The target is a DUF559 domain-containing protein.

Target sequence: MRQPVRPSHRGFARSMRAHATKAETMLWQALRNRQLNGLKFKRQVPLDGFILDFVCFEARLIIEVDGSQHADSQGDVVRDRHFEAHSFRILRFWNEEVERNLDAVCEAILQETKGRG

Starting minibinder sequence: SVPALRALGERLSDELYPSFEEEVRARRIAAGEPNAGDPNAPDTDEENREFNRRMQRLWERMFALMDRAAQ

Co-folded model of the target and the binder:
């Protein structure tokens, strides 16, 4: 993970945002319609004033792909506190991880859902 | 409060989401849809919008109750 020199990660975030829609689209195509071990995912879910990239309610699992509007440190802290208060876990992936290694991303998601029912 | 939000999250996963899924299945069956019993059938745009609308109303209701309790 690269440490930024500036308070805003706008330059670096712009590079990451250029891949955000592609990575989210690729992951959705793998998650939709219970394709991943029968788990049901929803996307763009409103929860406590936030819009979540992907949610599996059966496992109380939120999946966020880096490049979302919540990449800065302050927004992430507030968002994480709300999710912890709801008993939801957050699993985050870089856009490049999704684009380059989708199978490994899906495997990590499956591992995180074990024991949730 | 944190305990109330935690309880809501558990209710979402254990009660509210499964209940909504059963409503969708029942409606598909009543409408005679050819894949009504298929758990892998894609959700329609209308079904997704209805779920998100219910989520938004649930949050609005919860915030109103928390505000009233704080007064």
């Amino acid at each position: 993970m690269r440490q930024p020199v500036r308070p805003s990660h706008r330059g670096f975030a712009r590079s990451m945002r250029a891949h955000a829609t592609k990575a989210e689209t690729m992951l959705w195509q793998a998650l939709r319609n219970r394709q991943l071990n029968g788990l049901k995912f929803k996307r763009q879910v409103p929860l406590d004033g936030f819009i979540l990239d992907f949610v599996c309610f059966e496992a109380r699992l939120i999946i966020e792909v880096d490049g979302s509007q919540h990449a800065d440190s302050q927004g992430d802290v507030v968002r994480d506190r709300h999710f912890e208060a709801h008993s939801f876990r957050i699993l985050r992936f870089w856009n490049e991880e999704v684009e380059r290694n989708l199978d490994a991303v899906c495997e990590a998601i499956l591992q995180e859902t074990k024991g949730r029912g | 409060s944190v305990p109330a939000l935690r309880a809501l999250g558990e209710r979402l996963s254990d009660e509210l989401y499964p209940s909504f899924e059963e409503e969708v299945r029942a409606r598909r069956i009543a409408a005679g849809e050819p894949n009504a019993g298929d758990p892998n059938a894609p959700d329609t745009d209308e079904e997704n919008r209805e779920f998100n609308r219910r989520m938004q109303r649930l949050w609005e209701r919860m915030f109103a109750l928390m505000d009233r309790a704080a007064q």

Nothing here comes from a binding experiment: every structure and every outcome is a computed prediction.

## Step 1: Arginine in the loop

What does Pro42→Arg do in the binder's loop? The variant scores below the starting design. Pro42 only grazes the target's Asn33, yet with arginine the binder can no longer be placed with confidence. Proline may help by stiffening the loop, or a positive charge may be unwelcome near the target's Arg32.

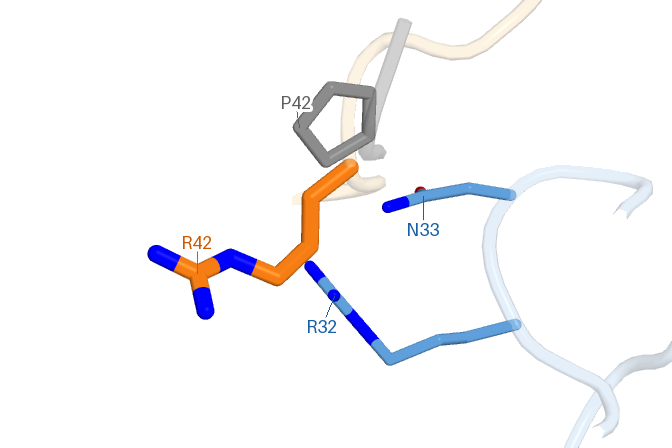
Pro42→Arg beside target Arg32 and Asn33, with the old side chain gray, the new one orange and target residues blue. Here and below, any dashes link polar atoms that lie close in one sampled model; the text counts only contacts that most of the models share.

## Step 2: The start of helix 1

How do Leu5→Trp and Arg6→Met fare together? They score below the starting design. The binder's Leu5 rests against target Ala85 and His86, while its Arg6 hydrogen-bonds to target Ser87 and, backbone to backbone, Ala85. The variant has no reliable predicted pose, and neither mutation can be blamed alone.

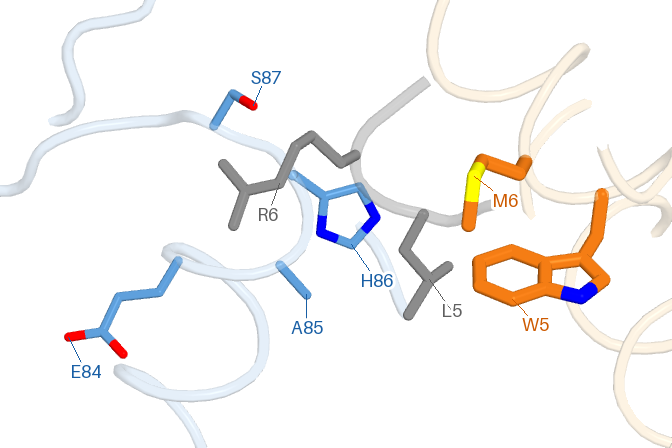
Leu5→Trp and Arg6→Met, overlaid on the earlier pose, near target Glu84, Ala85, His86 and Ser87.

## Step 3: Leucine in helix 2

Does Asn52→Leu suit the second helix? This mutation scores below the starting design. Asn52 lies against the target's Pro46, a plausible partner for leucine, but the binding mode becomes uncertain. Asparagine's polar amide may matter here.

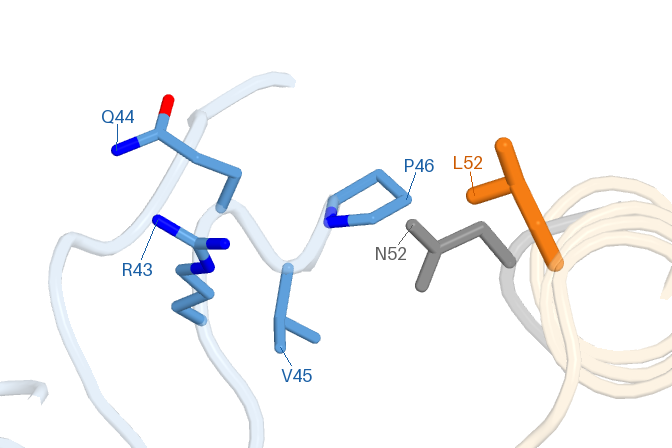
Asn52→Leu, overlaid on the earlier pose, beside target Arg43, Gln44, Val45 and Pro46.

## Step 4: The loop's aspartate

What happens with Asp43→Ser? The design scores below the start. Asp43 forms salt bridges with the target's Lys40 and Lys42, which neutral serine cannot replace. Losing that charge pairing probably explains why no dependable pose emerges.

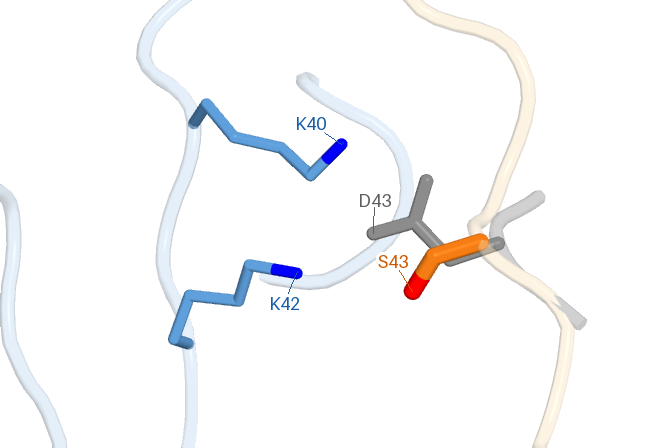
Asp43→Ser, overlaid on the earlier pose, with target Lys40 and Lys42.

## Step 5: A ring at position 12

Is Leu12→Tyr a useful swap in helix 1? It scores below the starting design, which remains the running best. Leu12 sits against the target's Phe57, and with tyrosine the binder's placement is unclear. The larger, more polar side chain may fit that spot poorly.

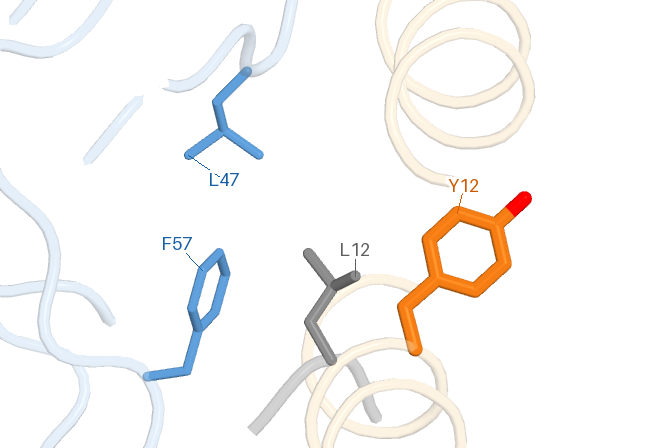
Leu12→Tyr, overlaid on the earlier pose, near target Leu47 and Phe57.

## Step 6: Methionine at position 63

How does helix 2 take Phe63→Met? The variant scores above the starting design and becomes the running best. Phe63 presses against the target's Asp48, whereas methionine just brushes target His82 and His86. A flexible side chain may settle more easily in this pose, though such light contacts explain little.

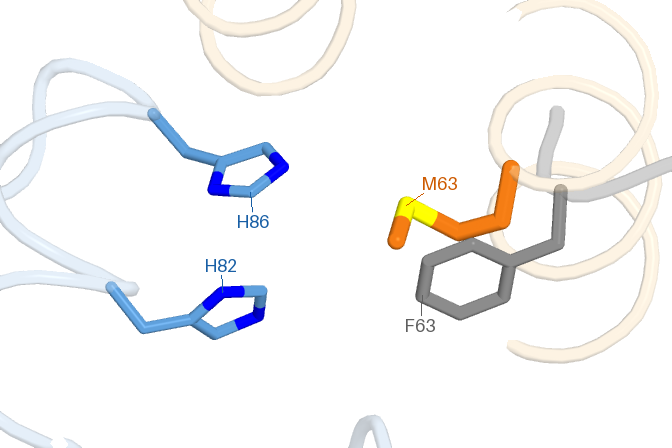
Phe63→Met near target His82 and His86, with the old binder overlaid on the new pose.

## Step 7: Alanine at position 5

What comes of trimming a helix 1 side chain with Leu5→Ala? It scores above the running best and is carried forward with Met63. Leucine's packing against target Ala85 and His86 disappears, and alanine finds no lasting partner. The binder's Asp14 also loses its salt bridge to target Arg60, so the contacts do not account for the gain.

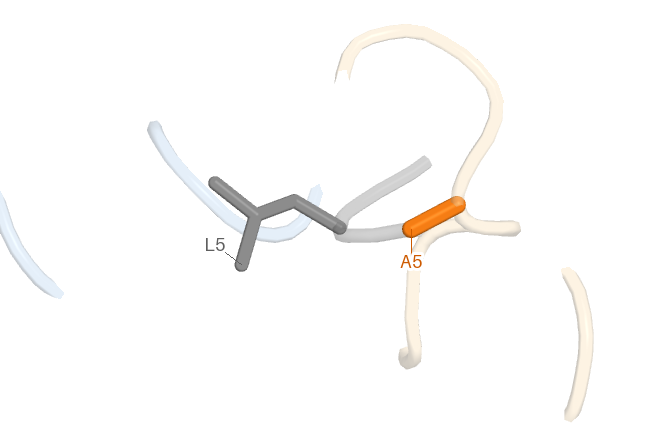
Leu5→Ala, with the old binder overlaid on the new pose and no target residue near enough to draw.

## Step 8: Positions 14 and 44

Do Asp14→Ile in helix 1 and Thr44→Asp in the loop help? Together they score below the running best. Ile14 reaches the target's His86 where aspartate had no stable contact, while position 44 stays unengaged. The binder shifts, gaining salt bridges to target Lys42 and Arg43 but losing packing against target Phe88 and Arg60. The share of each mutation is unclear.

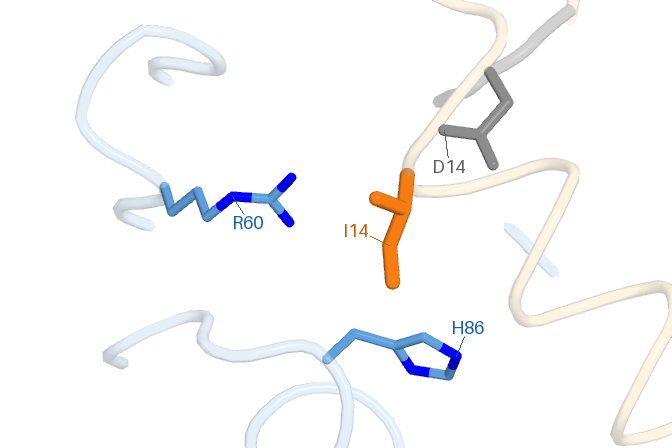
Asp14→Ile near target Arg60 and His86, with the old binder overlaid on the new pose.

## Step 9: Positions 17 and 42

What about Tyr17→Thr in helix 1 with Pro42→Leu in the loop? The pair scores far below the running best. Tyr17 hydrogen-bonds to target Arg34 and lies across target Lys40, Phe57 and Glu58; threonine keeps only Glu58. Leu42 meets target Arg32, but the binder's Pro39 loses its backbone hydrogen bond to target Arg34. Both the missing ring and the altered loop could contribute.

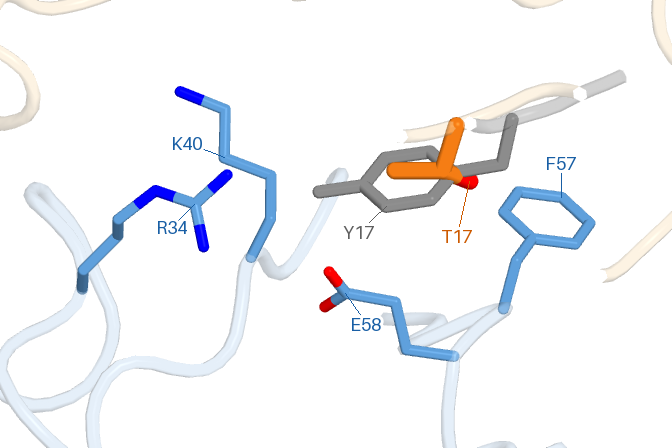
Tyr17→Thr among target Arg34, Lys40, Phe57 and Glu58.

## Step 10: A ring at position 10

Does helix 1 benefit from Glu10→Phe? The result scores far below the running best. Glutamate only skims the target's Arg60 and Ser87, and phenylalanine packs against them. Among other rearrangements, binder Leu12 leaves target Phe88 and binder Met55 leaves target Val45. These polar neighbors may give the ring too little to offset the losses.

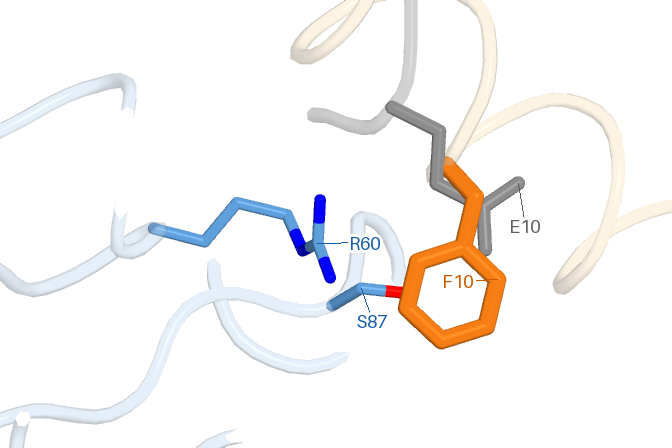
Glu10→Phe beside target Arg60 and Ser87.

## Step 11: A mutation in each helix

How does the binder respond to Glu21→Lys and Asn52→Gln? It scores far below the running best. Glu21 forms salt bridges with the target's Arg34 and Lys40, so lysine would be expected to repel them. Glutamine lengthens the side chain that rests on target Pro46. No trustworthy pose results; the charge reversal is a likely cause, but it is not tested alone.

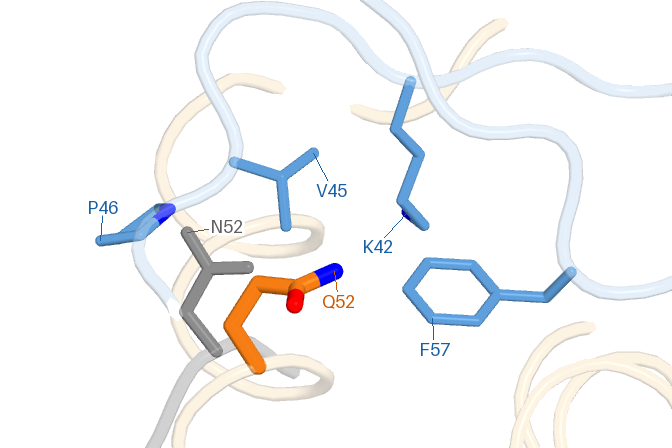
Asn52→Gln, overlaid on the earlier pose, near target Lys42, Val45, Pro46 and Phe57.

## Step 12: Isoleucine at position 14

What does Asp14→Ile do by itself? It scores below the running best, so it needs no help from Thr44→Asp to set the design back. Where aspartate had no lasting contact, isoleucine makes a glancing one with target Arg60, and binder Tyr17 comes away from target Phe57. The new hydrophobic side chain seems to find little to bury itself against.

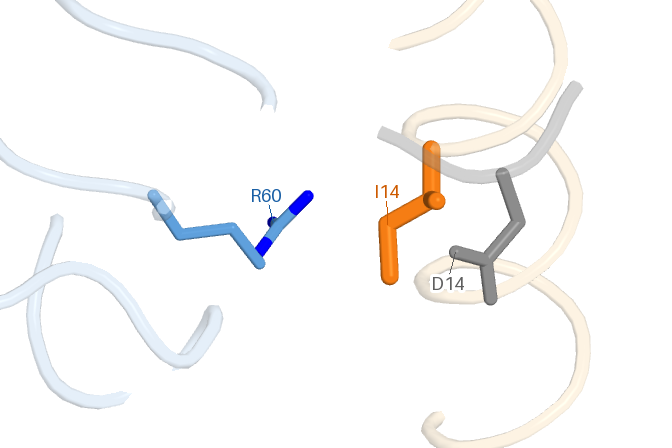
Asp14→Ile next to target Arg60.

## Step 13: Positions 10 and 14

What happens when Glu10→Phe and Asp14→Ile are combined? The design scores far above the running best and takes its place, keeping Ala5 and Met63.

The pose shifts, and these nearly idle positions move into the interface. Phe10 nestles among the target's Leu47, Asp48, His82, Phe83, His86 and Phe88, while Ile14 meets target Leu47, Phe57 and Phe88. The binder's Arg6 gains a salt bridge to target Asp48, and its Leu12 and Ser13 let go of target Phe88 and Arg60, respectively.

Positions 10 and 14 lie about a turn apart on the same face of helix 1. Each mutation hurts alone, which suggests that it takes a continuous hydrophobic ridge to draw the helix onto this largely nonpolar patch.

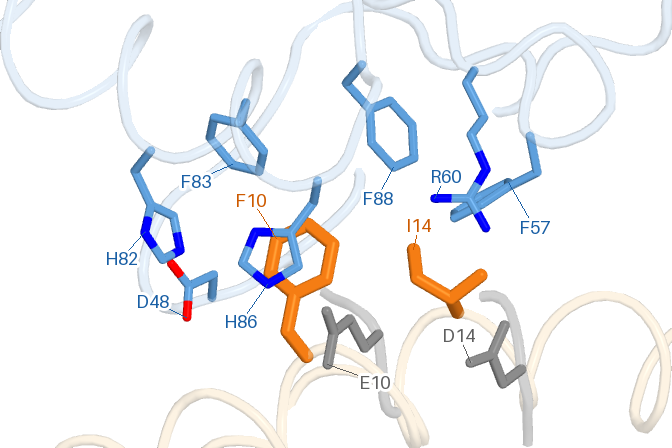
Glu10→Phe and Asp14→Ile among target Asp48, Phe57, His82, Phe83, His86 and Phe88, with the old binder overlaid on the new pose.

## Step 14: The rings of helix 1

Where do Phe10→Gln and Tyr17→Ile leave the design? It scores far below the new running best. The pose shifts, and Gln10 lies against target Arg60 instead of filling the phenylalanine's pocket. Ile17 retains target Phe57 but lacks tyrosine's contacts with target Lys42 and Glu58. Binder Arg6 also loses its salt bridge. Either missing ring, or both, could be responsible.

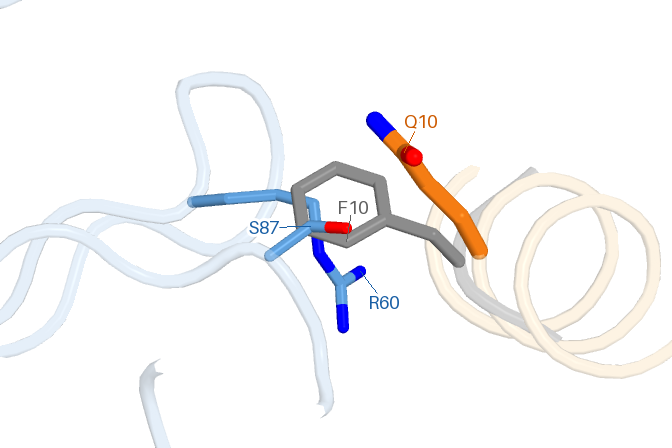
Phe10→Gln near target Arg60 and Ser87, with the old binder overlaid on the new pose.

## Step 15: Revisiting positions 5 and 63

What if Ala5→Leu and Met63→Phe restore the original residues? The variant scores about level with the running best, which stays unchanged. Neither residue at position 5 holds on to the target. Phe63, unlike methionine, reaches the target's own Arg6, Asp48 and Gly49, while binder Ile14 slips off target Leu47 and Phe57. Gains and losses may cancel, or these positions may matter less in this pose.

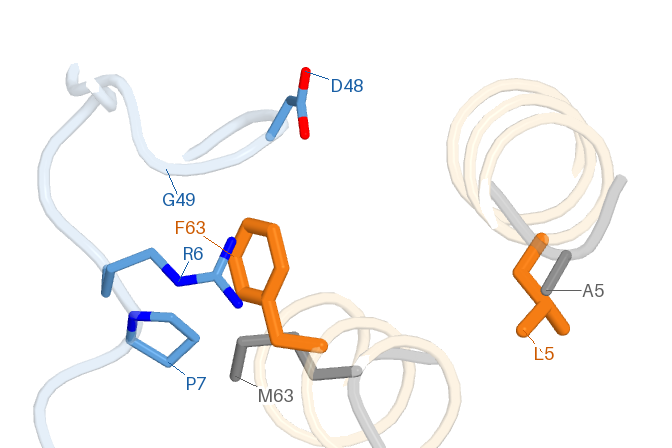
Met63→Phe and Ala5→Leu, with target Arg6, Pro7, Asp48 and Gly49.

## Step 16: Positions 6 and 51

How do Arg6→Ile in helix 1 and Phe51→Val in helix 2 perform? They score far below the running best. The binder's Arg6 pairs with target Asp48 and leans on target His82, and its Phe51 covers target Lys42 and Phe57. Neither shorter replacement keeps a stable contact, and binder Phe10 and Ile14 both lose target Leu47. Lost reach and charge probably matter, though the mutations cannot be separated.

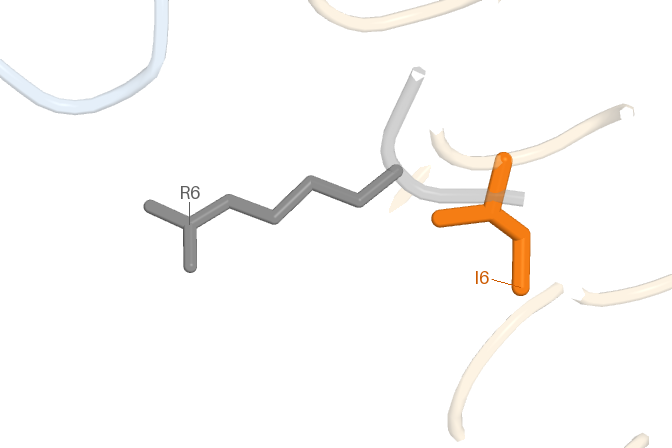
Arg6→Ile, with the old binder overlaid on the new pose and no target residue near enough to draw.

## What this target wants

The best design overall comes from step 13. It carries Leu5→Ala, Glu10→Phe, Asp14→Ile and Phe63→Met, scores far above the start, and has a confidently predicted interface.

Final sequence: SVPAARALGFRLSIELYPSFEEEVRARRIAAGEPNAGDPNAPDTDEENREFNRRMQRLWERMMALMDRAAQ

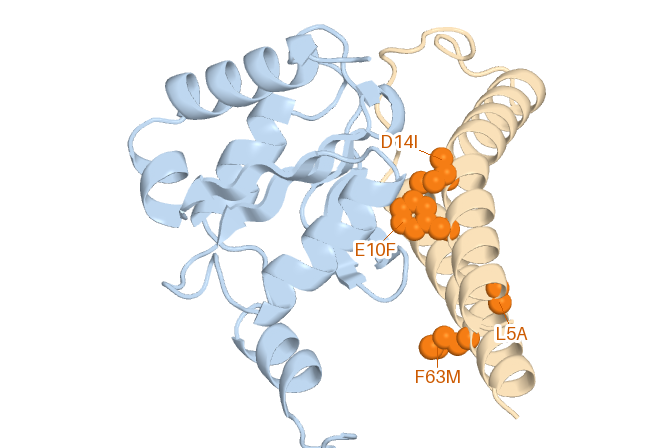
The final complex, with the target pale blue, the binder pale orange and the side chains that differ from the start as orange spheres.

The predictions favor an aromatic ring at binder position 10 together with a branched hydrophobic residue at 14, covering the target's patch around Leu47, Phe57 and Phe88. The binder's Tyr17, Phe51 and Met55 add large side chains around target Phe57, and its polar Asn52 hydrogen-bonds to the backbone of target Arg43 and Gln44.

Around that core, they favor complementary charges: a positive residue at binder position 6 for target Asp48, and acidic ones at 21 and 43 for target Lys40 and Lys42. The binder's loop fares best with Pro42 retained.

The changes to avoid, by these predictions, are installing only half of the Phe10 and Ile14 pair, removing or reversing those charges, and replacing Asn52. Shrinking the binder's rings at 10, 17 or 51 also looks unfavorable, although that is only tried in paired mutations.